Mutations in a minibinder designed against an ArpU family transcriptional regulator

The starting design is a helical minibinder of 73 residues that lies against a helical stretch of its target, an ArpU family transcriptional regulator, and reaches an adjacent loop. All structures here are predicted, and every binding outcome is a computed assessment of the interface rather than a measurement.

Target sequence: MERIEFVENVNLGVGIDQRATARKVRIFLKYTFSDYLIKAGYHRTDLTSPQLDVVGISAHSGSNSAESKMMRIFDMQNRCKAVYHAISCCKDSSKQPFRTILKSLYIDELEDWQVADKIGYSDSRYDDLKRYALCQFADAIDTWKTLYEVNIPDLKVPEK

Starting binder sequence: SYQDLVKDASPEKQKEFKEVMDLLMNTKLDSDKLYALIDELEKNIGDPKKGDEILDEIFAEAAKLRAEIEAAQ

Predicted starting complex, target first:
């Protein structure tokens, strides 16, 4: 788990429509992720808890109405963890503040102008950086949804 | 969340909106217009009449997307 921040750069440019991908990821992070959070019983800020990484494996077996509801909750909690880890493994430097952009927008729920001001970039440059951050998330989530064994849709949109 | 966007709509429209969101997340086809309509729906959350009109536009666009998917198969 300590190697999360060292995720290798992935080539997102081959056959991927970056603008369409960024649009799909934005809708996912704004609305679908919110739906996961509600069903998981989380607030977005709960995902910053140090105890989050030790919860997510159910020891329950058997099938009944109460256990089925708990399994759905745990599945949603694991989806939220996968999303948070995918955000957290994005690049975060002064020139490429992708993790800061994504956490500010989708964990702290700041508006675009607040985030652009926070990172010290013009609106035009911020729009570019936001698009790049959303595309990096689209690739990173493939790893984390596999590690958490959850069904998060493929967010990469192919070029026409 | 989805529920906040459509909380004032009929249960039938709420279910249909969920199906549209599932369609959007599971298709490889781009639908720039659907994404824009969903943003417009959010901007009009406080106006149930406008929200209902935008939902009808969303459902019409989703039907076009479904037809496009069928034609591509």
């Amino acid at each position: 788990m300590e190697r999360i921040e060292f995720v290798e750069n992935v080539n997102l440019g081959v056959g991927i429509d970056q603008r369409a991908t960024a649009r799909k990821v934005r809708i996912f992070l704004k609305y679908t992720f919110s739906d996961y959070l509600i069903k998981a019983g989380y607030h977005r800020t709960d995902l910053t808890s140090p105890q989050l990484d030790v919860v997510g494996i159910s020891a329950h077996s058997g099938s009944n109405s109460a256990e089925s509801k708990m399994m759905r909750i745990f599945d949603m909690q694991n989806r939220c963890k996968a999303v948070y880890h995918a955000i957290s493994c994005c690049k975060d430097s002064s020139k490429q503040p992708f993790r800061t952009i994504l956490k500010s927008l989708y964990i702290d729920e700041l508006e675009d102008w607040q985030v652009a001001d926070k990172i010290g970039y013009s609106d035009s440059r911020y729009d570019d950086l936001k698009r790049y951050a959303l595309c990096q998330f689209a690739d990173a989530i493939d790893t984390w949804k596999t590690l958490y064994e959850v069904n998060i849709p493929d967010l990469k949109v192919p070029e026409k | 969340s989805y529920q906040d966007l459509v909380k004032d709509a009929s249960p039938e429209k709420q279910k249909e909106f969920k199906e549209v969101m599932d369609l959007l997340m599971n298709t490889k086809l781009d639908s720039d217009k659907l994404y824009a309509l969903i943003d417009e729906l959010e901007k009009n959350i406080g106006d149930p009449k406008k929200g209902d009109e935008i939902l009808d536009e969303i459902f019409a666009e989703a039907a076009k997307l479904r037809a496009e998917i069928e034609a591509a198969q």

From the binder's first helix, M25 rests against target K24, I27, F28 and P153. From its second, Y35 lies across target R23, K24 and I27, and I38 meets target Y31. Binder D30, D32, D39 and E42 form salt bridges with target R23, R26 and K30, and E42 also hydrogen-bonds to target Y31. Binder Y2 and L5 approach that same tyrosine, while binder K28 pairs with D154 in the target loop. Each trial mutates the incumbent, the best design so far, and is compared with it.

Trial 1 combines K28→R, D30→L and I38→V. Were the binder to take on these mutations, the predicted result would be a loss of binding. In the loop between the first two helices, R28 keeps the salt bridge to target D154 but leaves P158, and L30 trades target A20 and R23 for V157. The smaller V38 shifts from target Y31 to I27. Binder D32 also loses R23 and sits near the like-charged target D17, although binder D39 and E42 gain salt bridges. The loss cannot be assigned to any one mutation, and the starting design remains the incumbent.

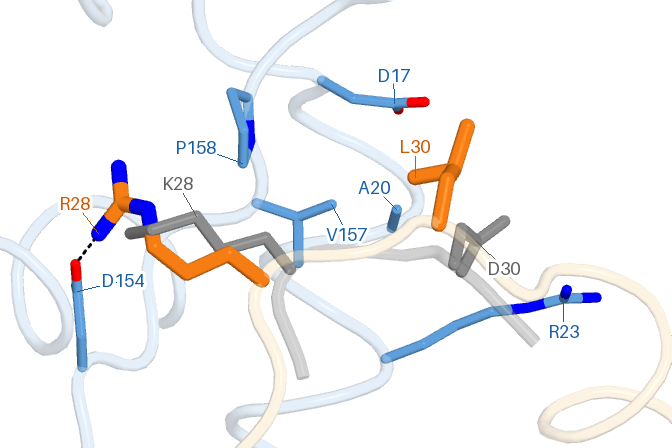
D30→L and K28→R near target R23, D154, V157 and P158, with old side chains in gray, new ones in orange and target residues in blue. Each close-up shows one of several predicted models, with close polar atoms joined by dashes; some don't hold up in repeat predictions, and the text doesn't count them.

In trial 2, I38→R in the second helix is predicted to be strongly unfavorable for binding. The isoleucine touches target Y31, whereas the arginine variant cannot be placed reliably on the target. A long cationic side chain plausibly suits neither this nonpolar contact nor a surface already rich in arginine and lysine.

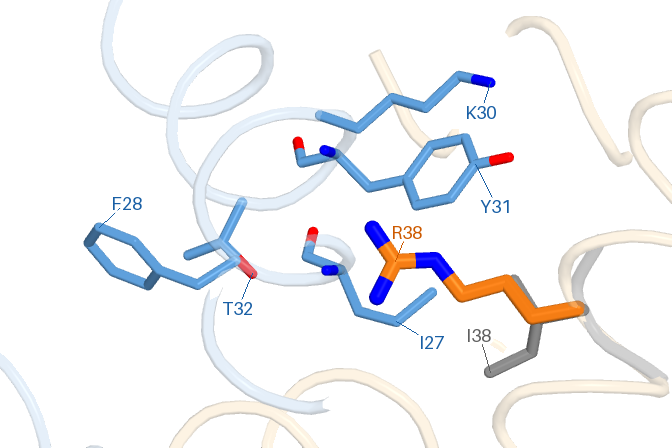
I38→R laid onto the earlier design's pose, with target I27, K30 and Y31.

Trial 3 introduces M21→F, I38→Y and D39→N. Judged against the incumbent, this variant's modelled hold on the target is far looser. No dependable binding mode emerges. M21, in the first helix, only grazes target I27 and Y31, and I38 also meets Y31, so the new aromatic rings may crowd that area. Asparagine also removes the charge that D39 offers target R26. Any of these changes could be responsible.

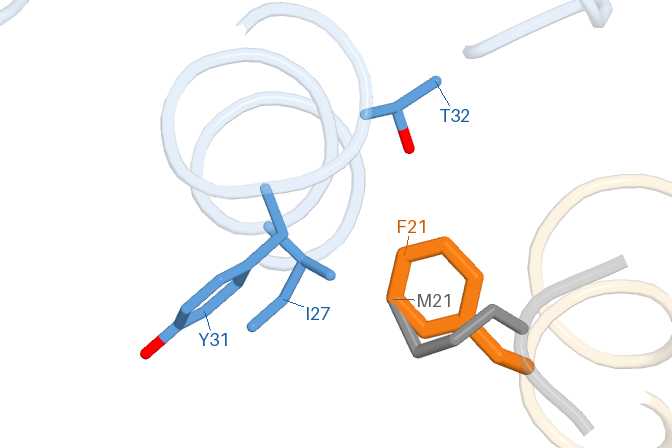
M21→F with target I27, Y31 and T32.

With D30→V in trial 4, the predicted association with the target seems to improve. The loop aspartate touches target A20 and pairs with R23, while valine only brushes A20, R23 and V157. Elsewhere, binder M21 settles against target Y31 and binder E42 switches from target K30 to R26, as binder K28 and I38 lose their contacts with target P158 and Y31. The salt bridge from position 30 thus appears dispensable, perhaps because binder D32 still engages R23, though the contacts do not clearly explain the gain. This variant becomes the incumbent.

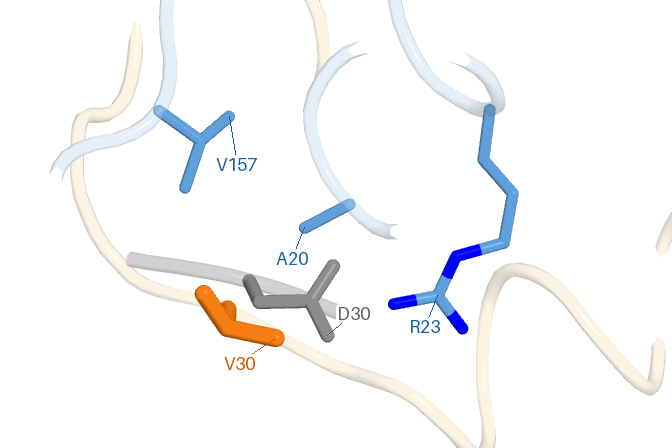
D30→V with target A20, R23 and V157.

After M25→Q, N26→R and D32→E in trial 5, the binder is predicted to bind much more loosely. Its position on the target becomes uncertain. Glutamine puts a polar amide where M25 meets the largely nonpolar patch of target I27, F28 and P153. Arginine replaces an asparagine that only skims P153, and glutamate lengthens the side chain paired with target R23. The lost methionine is a reasonable suspect, but this trial does not isolate it.

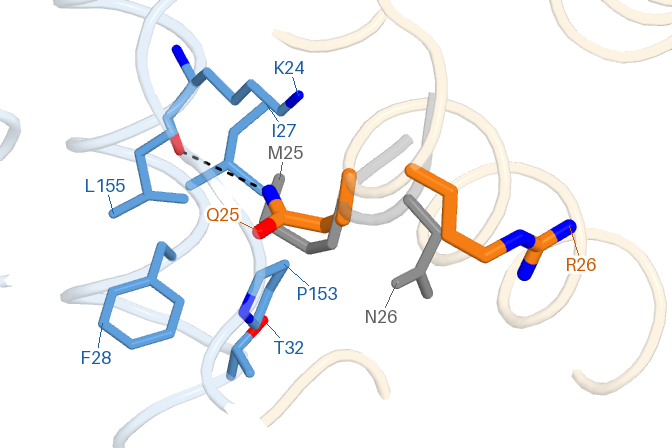
M25→Q and N26→R with target K24, I27, F28 and P153.

Were the binder to take on D39→K, as in trial 6, the expected result would be a large loss of binding. D39 forms a salt bridge from the second helix to target R26, and the lysine variant has no reliable placement. Reversing the charge presumably turns that attraction into repulsion.

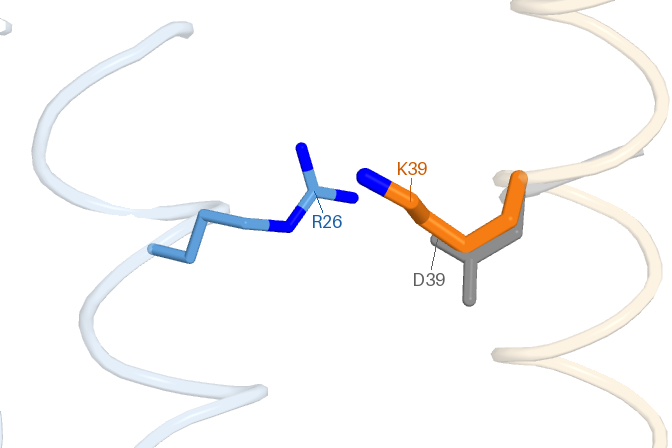
D39→K laid onto the earlier design's pose, with target R26.

In trial 7, M25→Y is computed to be strongly unfavorable for binding. Methionine fits among target K24, I27, F28 and P153, with a backbone hydrogen bond to K24, but tyrosine yields no well-defined complex. A broad, rigid ring probably cannot follow the contours that the flexible methionine occupies.

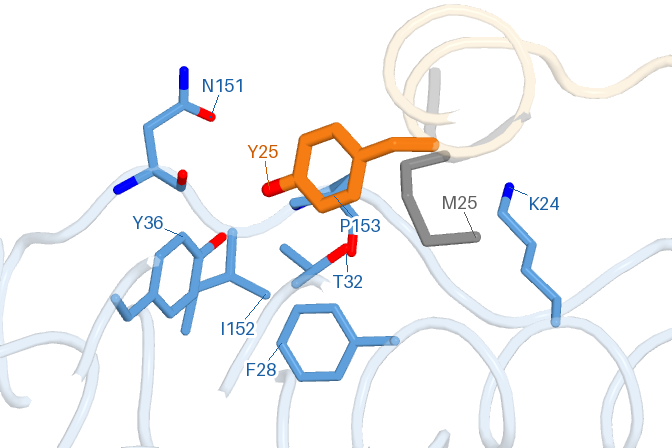
M25→Y laid onto the earlier design's pose, with target K24, F28, T32 and P153.

Trial 8 tests Y35→L. Relative to the incumbent, the variant's predicted grip is far looser. Tyrosine spans target R23, K24 and I27, whereas leucine reaches only R23. Binder D32 also loses its salt bridge to R23 and lies close to target D17. New contacts from binder V30 to target V157 and from binder I38 to target I27 do not compensate. The ring seems to be needed to cover both the isoleucine and the aliphatic stems of the basic residues.

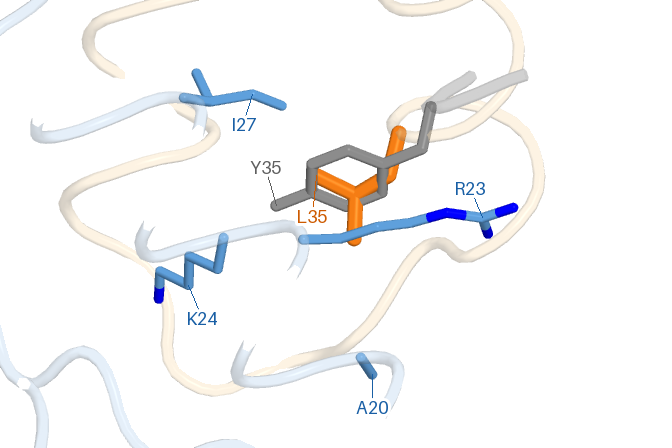
Y35→L with target A20, R23, K24 and I27.

With A60→E in trial 9, the modelled association seems to hold. Position 60 lies in the third helix, and neither side chain makes a lasting contact with the target, so the added charge is probably too remote to matter. Binder K28 regains target P158 without evident benefit, and the mutation is not carried forward.

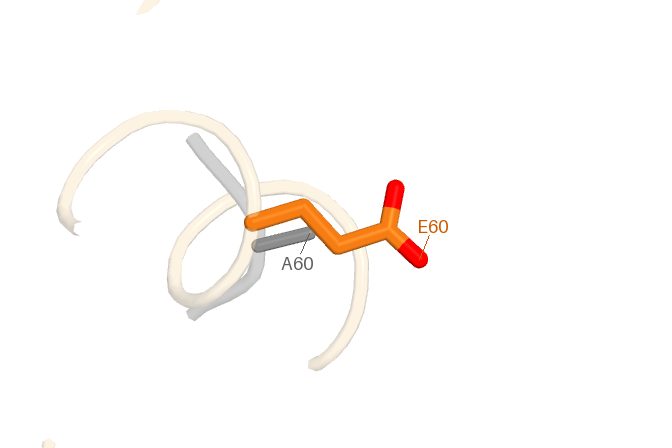
A60→E, with no target residue close enough to be drawn.

After Y2→N in trial 10, the binder likely binds tighter, according to the prediction. In the incumbent, Y2 touches target Y31 from the N-terminal loop, while asparagine makes no persistent contact. That aromatic contact is apparently unnecessary, but the contacts do not show why removing it helps. The new incumbent carries Y2→N and D30→V.

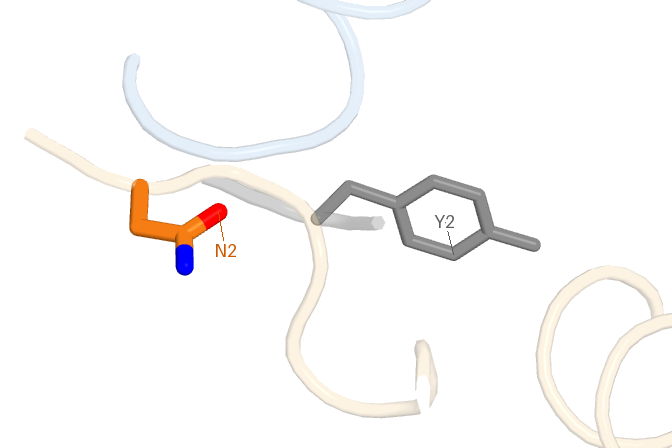
Y2→N, with the old binder laid onto the new pose and no target residue close enough to be drawn.

Trial 11 makes Y35→I, and the computed result is a loss of binding. Isoleucine retains target I27 but gives up R23 and K24. Binder V30 and I38 gain contacts with target V157 and Y31, and binder E42 moves from target R26 to K30. Like leucine, isoleucine covers only part of the tyrosine's footprint, which suggests that hydrophobicity alone is insufficient here. The incumbent stands.

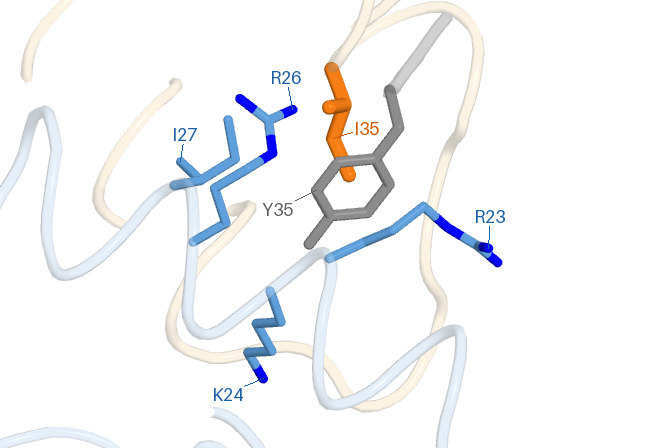
Y35→I with target R23, K24, R26 and I27.

In trial 12, the combination of Q3→L, M21→R and D39→K is predicted to be strongly unfavorable. The binder adopts a different pose. R21 leaves target I27 and Y31 to touch L147 and pair with E149, while K39 abandons target R26 for D139 and T143. L3 loses the glutamine's glancing contact with target Y31. The added positive charges may drive the binder from the basic face toward acidic residues, so the new salt bridges need not signal a better interface. D39→K is already damaging alone in trial 6, and the effects of the other mutations remain unresolved.

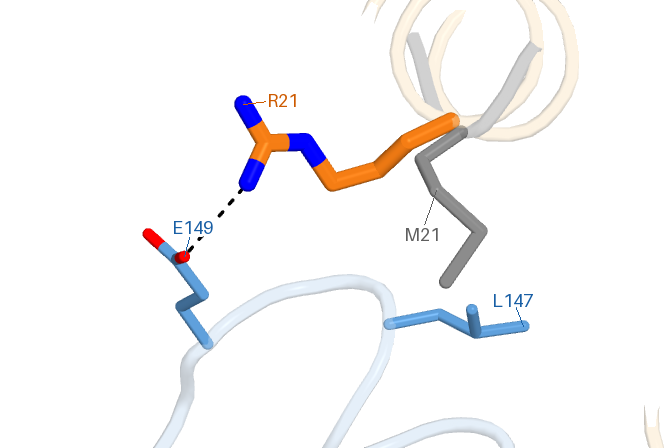
M21→R, with the old binder laid onto the new pose, beside target L147 and E149.

Trial 13 introduces M25→L. Judged against the incumbent, the variant's modelled hold is far looser. Leucine preserves the backbone hydrogen bond to target K24 and the contacts with K24, F28 and P153, but exchanges I27 for T32. Binder K28 gains a hydrogen bond to the backbone of target K156. These modest shifts only partly explain so large a loss. Together with the tyrosine result, they suggest a site that prefers methionine's slender, unbranched shape.

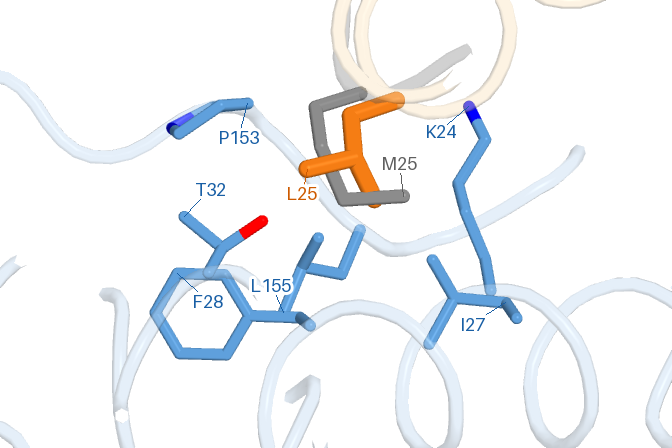
M25→L with target K24, I27, F28, T32 and P153.

With E42→Y in trial 14, the predicted association seems to deteriorate sharply. From the second helix, E42 pairs with target R26 and both touches and hydrogen-bonds to target Y31. The tyrosine variant finds no credible placement, probably because a bulky neutral ring cannot replace a carboxylate that serves both basic and hydroxyl partners.

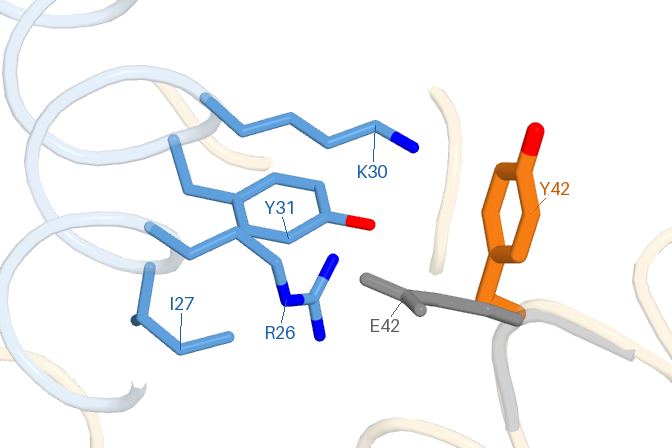
E42→Y laid onto the earlier design's pose, with target R26, K30 and Y31.

After F17→A, M21→V and V30→D in trial 15, the binder is expected to bind tighter. Position 17, in the first helix, has no stable target contact before or after. V21 keeps target Y31 but no longer reaches I27. The restored D30 regains its salt bridge to target R23, despite lying near the like-charged target D17, and binder E42 loses its nonpolar contact with Y31. Smaller side chains may let the first helix seat more comfortably, but no mutation is isolated. Since valine is preferred at position 30 in trial 4, the return of aspartate may either help in this new context or simply be outweighed. All three mutations pass into the incumbent.

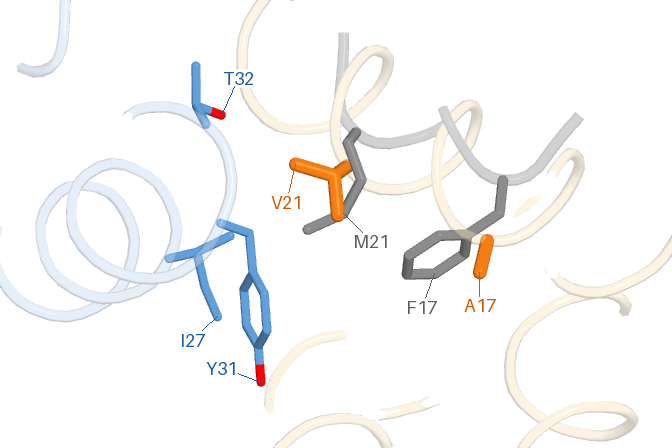
M21→V and F17→A with target I27, Y31 and T32.

Were the binder to take on Y35→E, as in trial 16, the predicted result would be a large loss of binding. The tyrosine's contacts with target R23, K24 and I27 give way to an unresolved binding mode. Although glutamate complements the nearby positive charges, it presumably lacks the broad surface needed to cover them and I27.

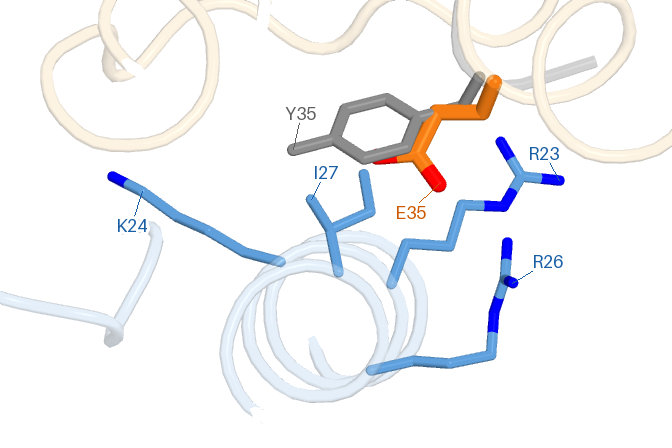
Y35→E with target R23, K24, R26 and I27.

The best design overall is that of trial 15, which differs from the start by Y2→N, F17→A and M21→V. It is predicted to bind far better than the starting design, and its interface is modelled with confidence.

Final binder sequence: SNQDLVKDASPEKQKEAKEVVDLLMNTKLDSDKLYALIDELEKNIGDPKKGDEILDEIFAEAAKLRAEIEAAQ

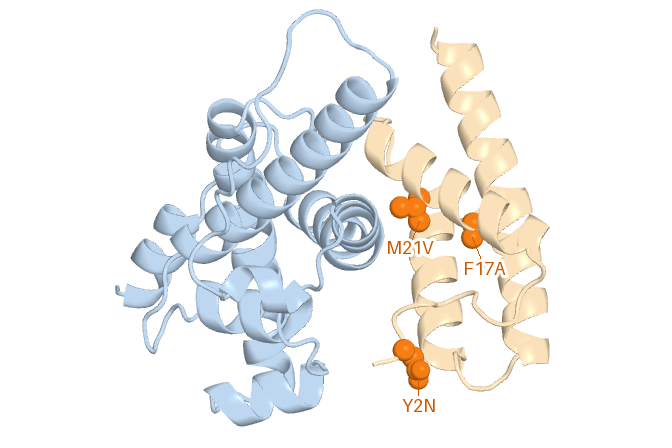
The final complex, with the target in pale blue, the binder in pale orange and side chains that differ from the start as orange spheres.

For this target, the predictions favor a closely fitted nonpolar center bordered by acidic side chains. Binder position 25 prefers methionine against target K24, I27, F28 and P153, and position 35 prefers tyrosine across target R23, K24 and I27. Binder D39 and E42 supply carboxylates for target R26 and K30, with E42 also hydrogen-bonding to target Y31, while binder D32 pairs with target R23. Position 30 accepts aspartate or valine in the backgrounds tested. Around target Y31, modest nonpolar side chains such as binder L5 and V21 suffice, and position 2 does better with asparagine than with tyrosine. The predictions argue against positive charge at binder positions 38 and 39, against tyrosine at 25 or 42, and against trading M25 or Y35 for a branched aliphatic residue merely because it too is hydrophobic.